The starting design is a 114-residue nanobody whose target is a NIPSNAP domain-containing protein from Actinomycetes. As modelled, it has no well-defined place on the target's surface. All the structures and binding effects here are inferred by computation, not observed in experiments.

Target: MFYEIRRYRTWPGMRDEWVEYMEGTVIPYMTGHGMAVVASLIDAEDPDGYLTMRRFASEAQHERVYAAVYETDRWKNEIYPMVEKLLDLDAVTVTRAAPTPHSPQP

Starting nanobody: QVQLVETGGGLVQPGGSLRLSCTASGFSLRYEPVTWYRQAPGKQRELVAVIKPYGGRTNYTDSVRGRFTISRDNTKNMVYLQMNSLKPEDTAVYYCNVANTNSWGQGTQVTVSS

Residues are numbered sequentially along each chain, not by an antibody scheme. Each variant changes the nanobody and is compared with the incumbent, the best design so far.

## Y54R

Y54R puts a positive charge in place of Tyr54 in CDR2, which has no reliable contacts yet. The substitution is predicted to make the nanobody bind worse. The pose remains uncertain, so contacts offer no explanation.

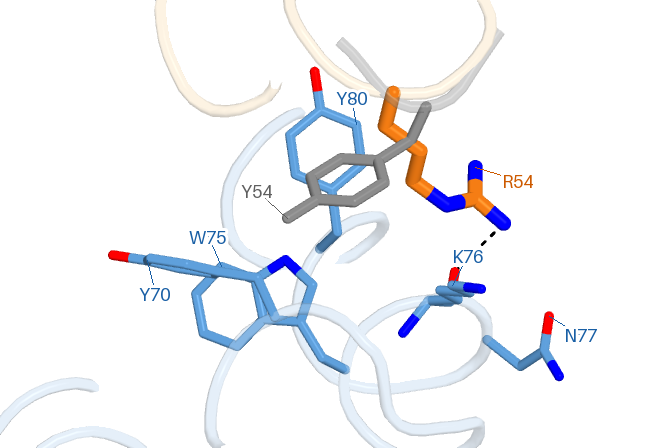
Y54R near target Tyr70, Trp75 and Tyr80, with the old side chain gray, the new one orange and target residues blue. In every panel, a dashed line is a polar contact in that particular model; the description keeps to bonds found in a majority of the models.

## N59Y

Asn59 in CDR2, also without a known partner, becomes a bulky aromatic. Following N59Y, the nanobody is expected to bind about as tightly as before. It still finds no clear placement, and the starting design stays.

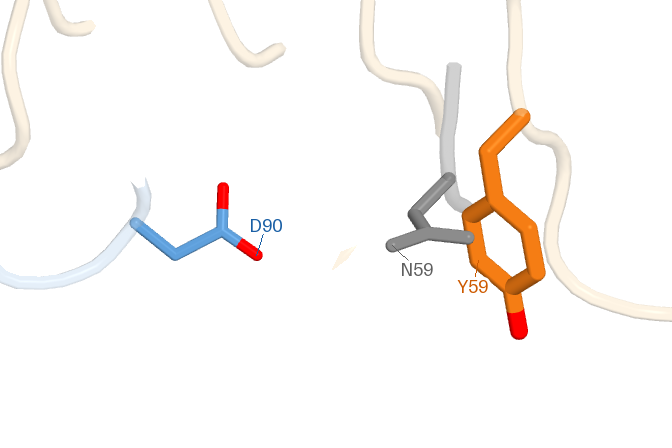
N59Y shown with target Asp90.

## K52Y

Lys52 is another CDR2 residue with no assignable contacts. With K52Y in place, the model has the target engaged better, and this variant becomes the incumbent. A defined pose emerges, with Tyr52 lying against the target's Asp90 and hydrogen bonding to it. A firm ring bearing a hydroxyl may anchor the loop better than a flexible lysine.

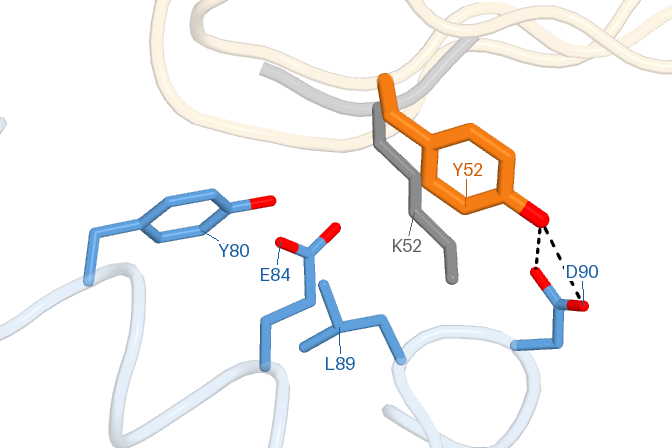
K52Y among target Tyr80, Glu84, Leu89 and Asp90.

## Y54D

Tyr54 now rests against the target's helical Trp75, Lys76 and Tyr80, hydrogen bonding to Trp75 and the backbone of Tyr70. The Y54D variant shows far poorer predicted binding. The pose becomes uncertain again. Like arginine earlier, aspartate probably cannot replace a ring in these largely aromatic surroundings.

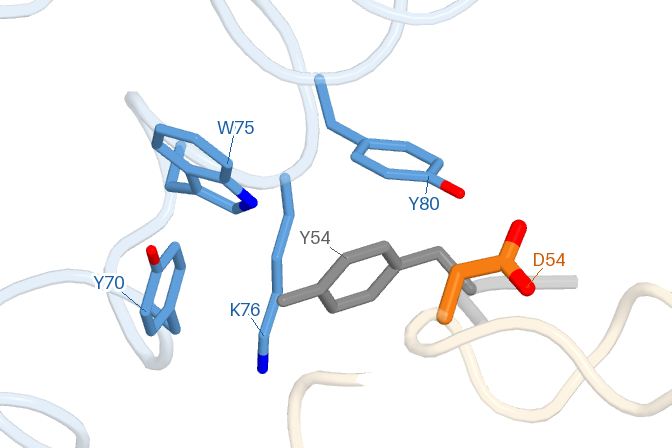
Y54D beside target Tyr70, Trp75, Lys76 and Tyr80.

## E32D

Glu32 in CDR1 forms a salt bridge with Arg6 on a target strand. When E32D shortens it by one carbon, predicted binding improves greatly, and the substitution is carried forward.

Asp32 keeps the bridge, while the nanobody's Pro33 gains contact with target Leu89 and its Pro53 gains a backbone hydrogen bond to target Tyr80. The shorter side chain may let the loops sit closer.

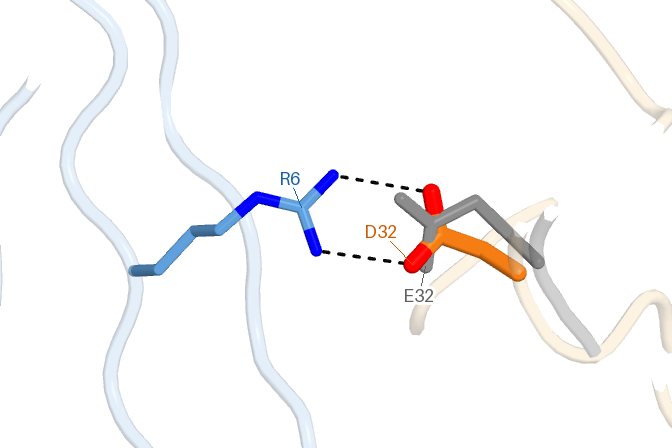
E32D with target Arg6.

## D32L

D32L exchanges Asp32, the partner of target Arg6, for a hydrophobic residue. Computationally, this variant compares very unfavorably with the incumbent. Leu32 only grazes Arg6, Val92 and Val94, and other contacts vanish, including the backbone bond between nanobody Ala99 and target Val94. The nearby valines apparently cannot compensate for the missing salt bridge.

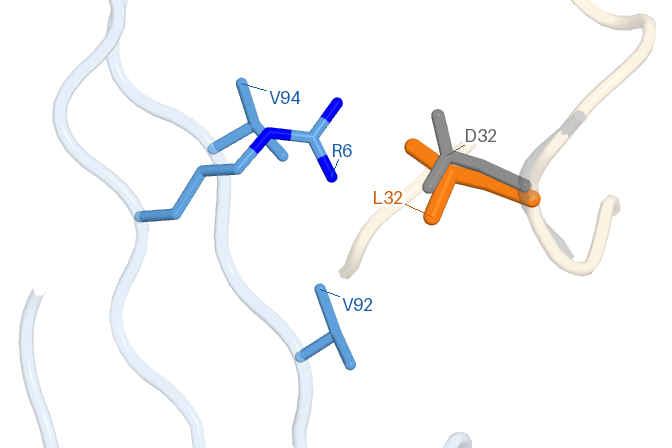
D32L near target Arg6, Val92 and Val94.

## D32N

D32N keeps the shape of the aspartate that pairs with target Arg6 but removes its charge. This makes the nanobody a far worse predicted binder. Asn32 holds no lasting contact, and nanobody Pro33 and Tyr52 lose packing, although its Arg30 finds target Glu71. Together, the variants at this position suggest a need for both negative charge and short reach.

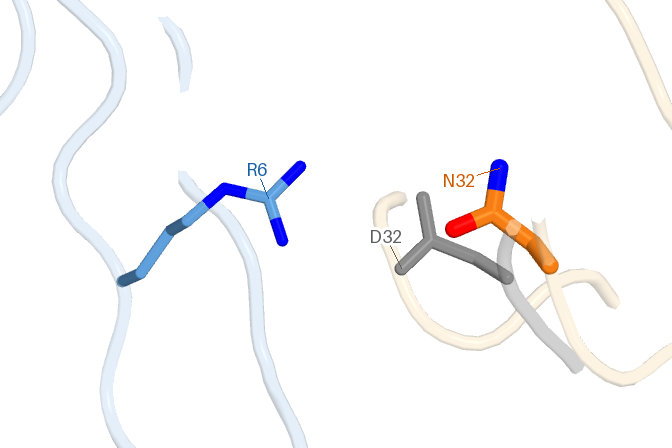
D32N with target Arg6.

## N100T

Asn100 in CDR3 hydrogen bonds to the backbone of target Asp90 and Val92 and lies against Thr93. Following N100T, the nanobody is expected to bind much less tightly. Thr100 merely brushes Val94, and contacts rearrange: nanobody Arg30 gains target Glu71, but Gly26 loses target Arg96. The shorter, branched threonine probably cannot reproduce the amide's backbone bonds.

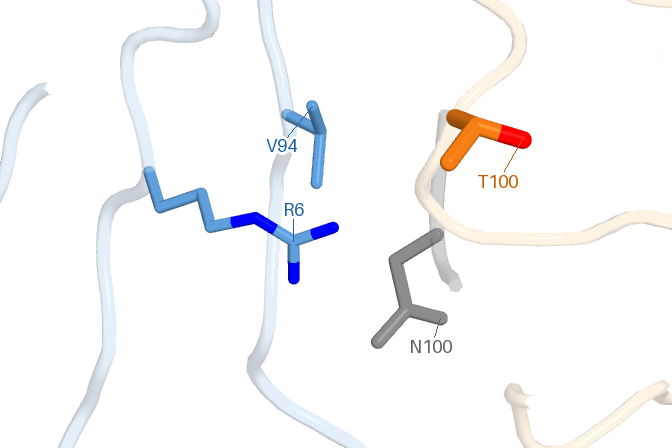
N100T near target Arg6 and Val94, with the old binder superimposed on the new pose.

## Y31N

Tyr31 in CDR1 nestles against the target's helical Tyr66, Tyr70 and Glu71, and hydrogen bonds to Glu71. With Y31N in place, predicted engagement is far worse than the incumbent's. No reliable pose remains. Asparagine can form hydrogen bonds, but likely lacks the reach and broad surface this patch needs.

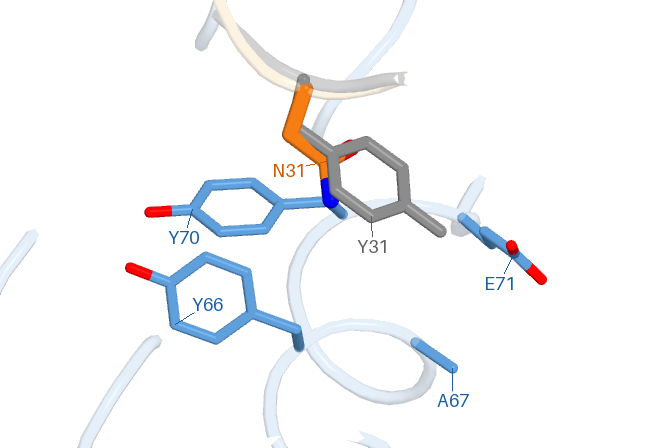
Y31N beside target Tyr66, Ala67, Tyr70 and Glu71, with the variant superimposed on the earlier pose.

## G26Q

Gly26 in CDR1 hydrogen bonds through its backbone to target Arg96. The G26Q variant shows essentially unchanged predicted binding, so glycine stays. Gln26 rests against target Glu59 instead, perhaps trading one modest contact for another.

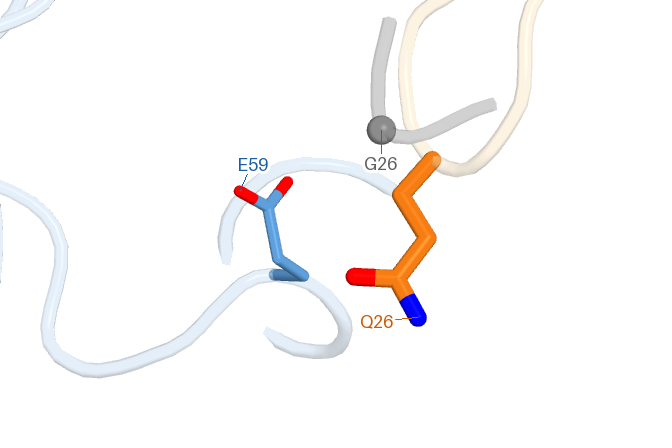
G26Q with target Glu59.

## R57N

Arg57 in CDR2 makes a salt bridge with the target's helical Glu84. When R57N is introduced, computed binding holds about steady, and the incumbent is kept. Asn57 scarcely reaches Glu84, suggesting that this bridge contributes much less than the one to Arg6.

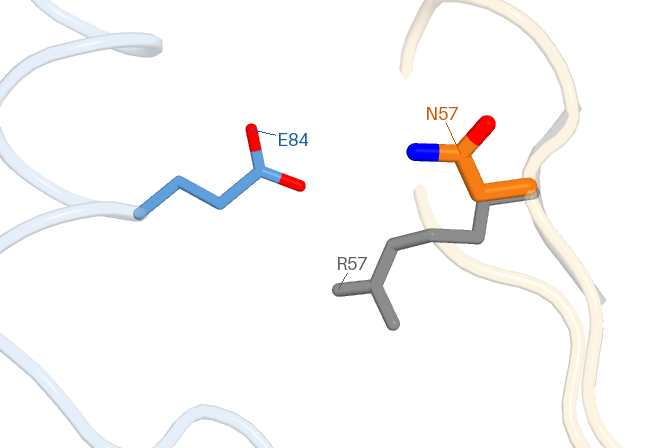
R57N with target Glu84.

## A99I

Ala99 in CDR3 sits against target Val94, and their backbones share a hydrogen bond. Computationally, the bulkier A99I compares very unfavorably with the incumbent. Ile99 touches both Val92 and Val94, but the backbone bond disappears, as does packing by nanobody Val2, Phe27 and Tyr52. The added bulk probably pushes the loop off the strand.

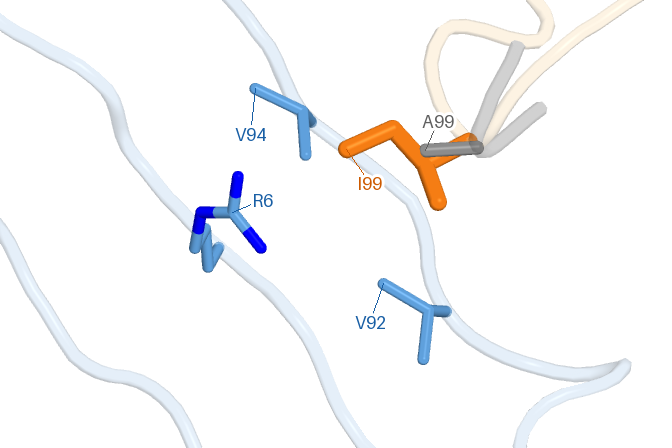
A99I near target Arg6, Val92 and Val94.

## P53F

Pro53 in CDR2 lies against target Tyr80 and accepts a backbone hydrogen bond from it. P53F is predicted to make the nanobody bind worse. Phe53 reaches target Tyr70, Trp75 and Tyr80, but neighboring Tyr54 loses its hydrogen bonds. The new ring seems to intrude on a site that Tyr54 already serves well.

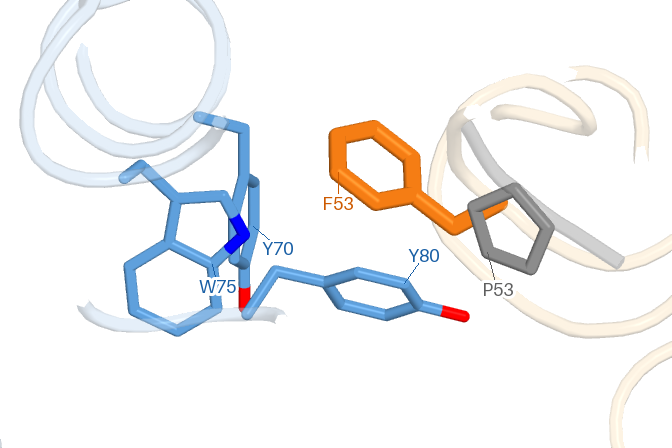
P53F among target Tyr70, Trp75 and Tyr80.

## T101V

Thr101 in CDR3 makes only glancing contact with target Val94. Following T101V, the nanobody is expected to bind more tightly, giving a new incumbent. Val101 packs against Val94, although nanobody Pro53 loses its backbone bond. Swapping a hydroxyl for a methyl group plausibly suits this nonpolar neighbor.

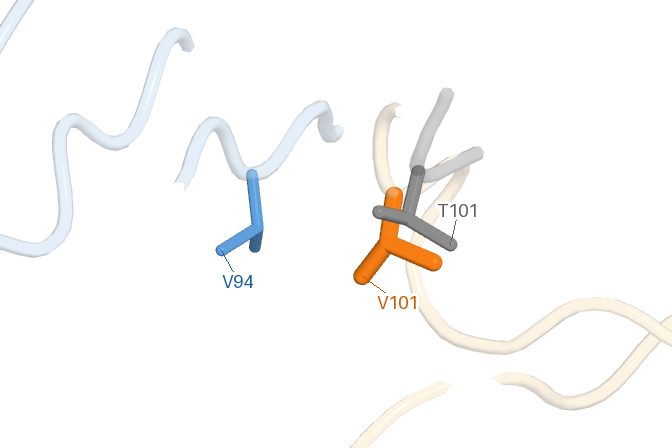
T101V with target Val94.

## V101Y

V101Y places a much larger residue where Val101 meets target Val94. With it in place, the target is predicted to be engaged about as well as before, and valine is retained. Tyr101 touches both Val94 and Arg96. Covering Val94 seems to be what counts, with little gained from extra reach.

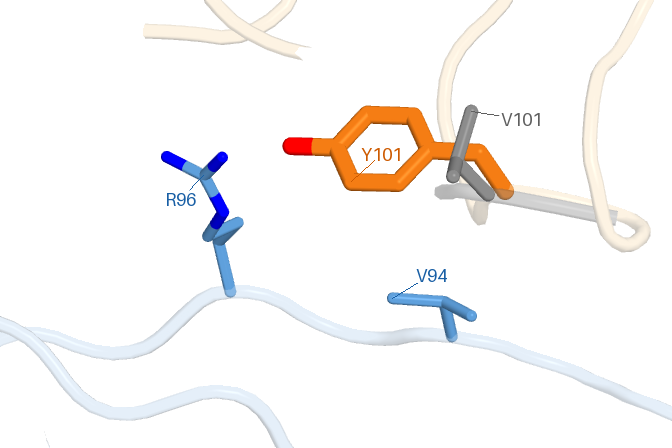
V101Y beside target Val94 and Arg96.

## F27L

Phe27 in CDR1 also leans on target Val94. The F27L variant shows better predicted binding and becomes the incumbent. Leu27 keeps Val94 and adds target Tyr66, while nanobody Val2 loses contact with target Arg96. Leucine may fit between strand and helix more comfortably than a flat ring.

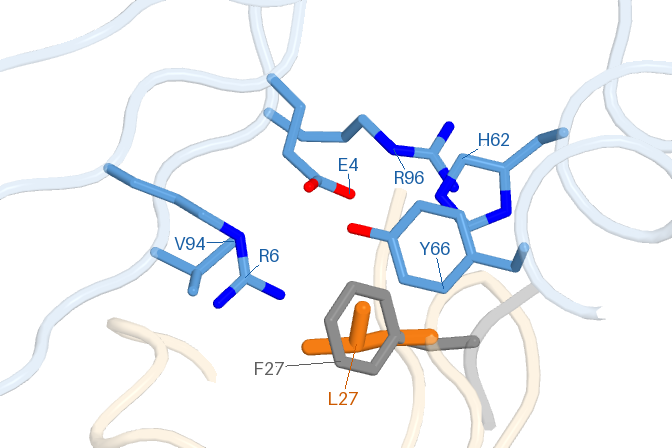
F27L among target Glu4, Arg6, His62, Tyr66, Val94 and Arg96.

## P53R

Pro53 still rests on target Tyr80. When P53R puts a long, charged side chain there, predicted binding declines sharply. Arg53 contacts Tyr70 and Tyr80, but nanobody Leu27 loses target Tyr66 and Asn100 loses its packing on target Thr93. As with phenylalanine, extra bulk or the loss of proline's rigidity may unsettle other contacts.

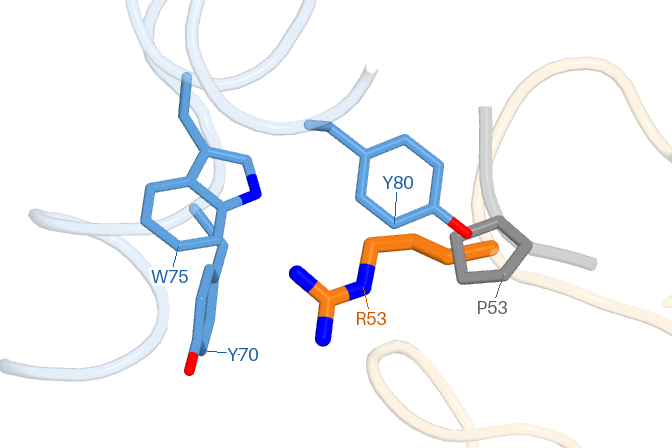
P53R near target Tyr70, Trp75 and Tyr80.

## Y52H

Tyr52 lies against target Leu89 and Asp90 and hydrogen bonds to the latter. Computationally, Y52H compares unfavorably with the incumbent. His52 keeps the hydrogen bond and the Leu89 contact but no longer packs on Asp90, and nanobody Arg57 switches from target Glu84 to Asp90. The smaller ring probably fills the site less well.

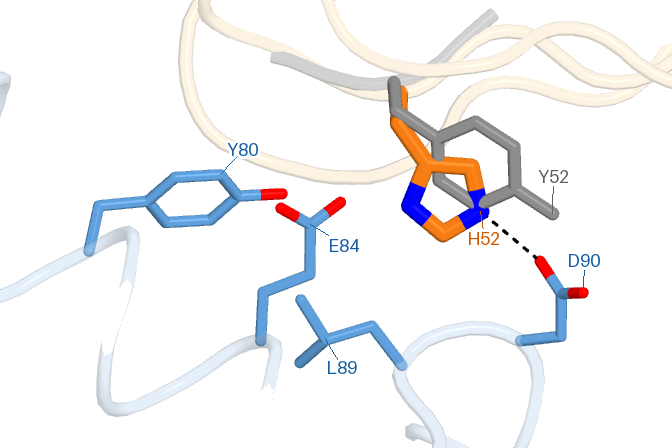
Y52H among target Tyr80, Glu84, Leu89 and Asp90.

## What the target wants

The best design overall carries F27L/E32D/K52Y/T101V. It has a confidently modelled interface and is predicted to bind far better than the start.

Final nanobody: QVQLVETGGGLVQPGGSLRLSCTASGLSLRYDPVTWYRQAPGKQRELVAVIYPYGGRTNYTDSVRGRFTISRDNTKNMVYLQMNSLKPEDTAVYYCNVANVNSWGQGTQVTVSS

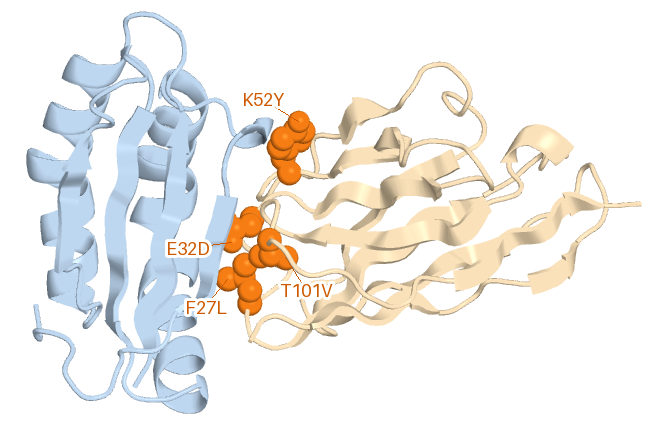
The final complex, with the target pale blue, the nanobody pale orange and side chains that differ from the start as orange spheres.

The predictions favor tyrosines against the target's helices: nanobody Tyr31 by Tyr66, Tyr70 and Glu71, Tyr54 by Trp75 and Tyr80, and Tyr52 by Leu89 and Asp90. Each combines packing with hydrogen bonding. They also favor a short acid at nanobody position 32, facing target Arg6.

Around target Val94, the preferred nanobody residues are a small Ala99 that permits backbone pairing, an Asn100 whose amide can bond to the target's backbone, and hydrophobic side chains at 27 and 101. Positions 26 and 57 tolerate the polar replacements tried.

The predictions argue against removing the charge at 32, replacing the interface tyrosines with smaller or charged residues, and adding bulk at Pro53 or Ala99. At those last two positions, a larger side chain touches more of the target but costs contacts that appear to matter more.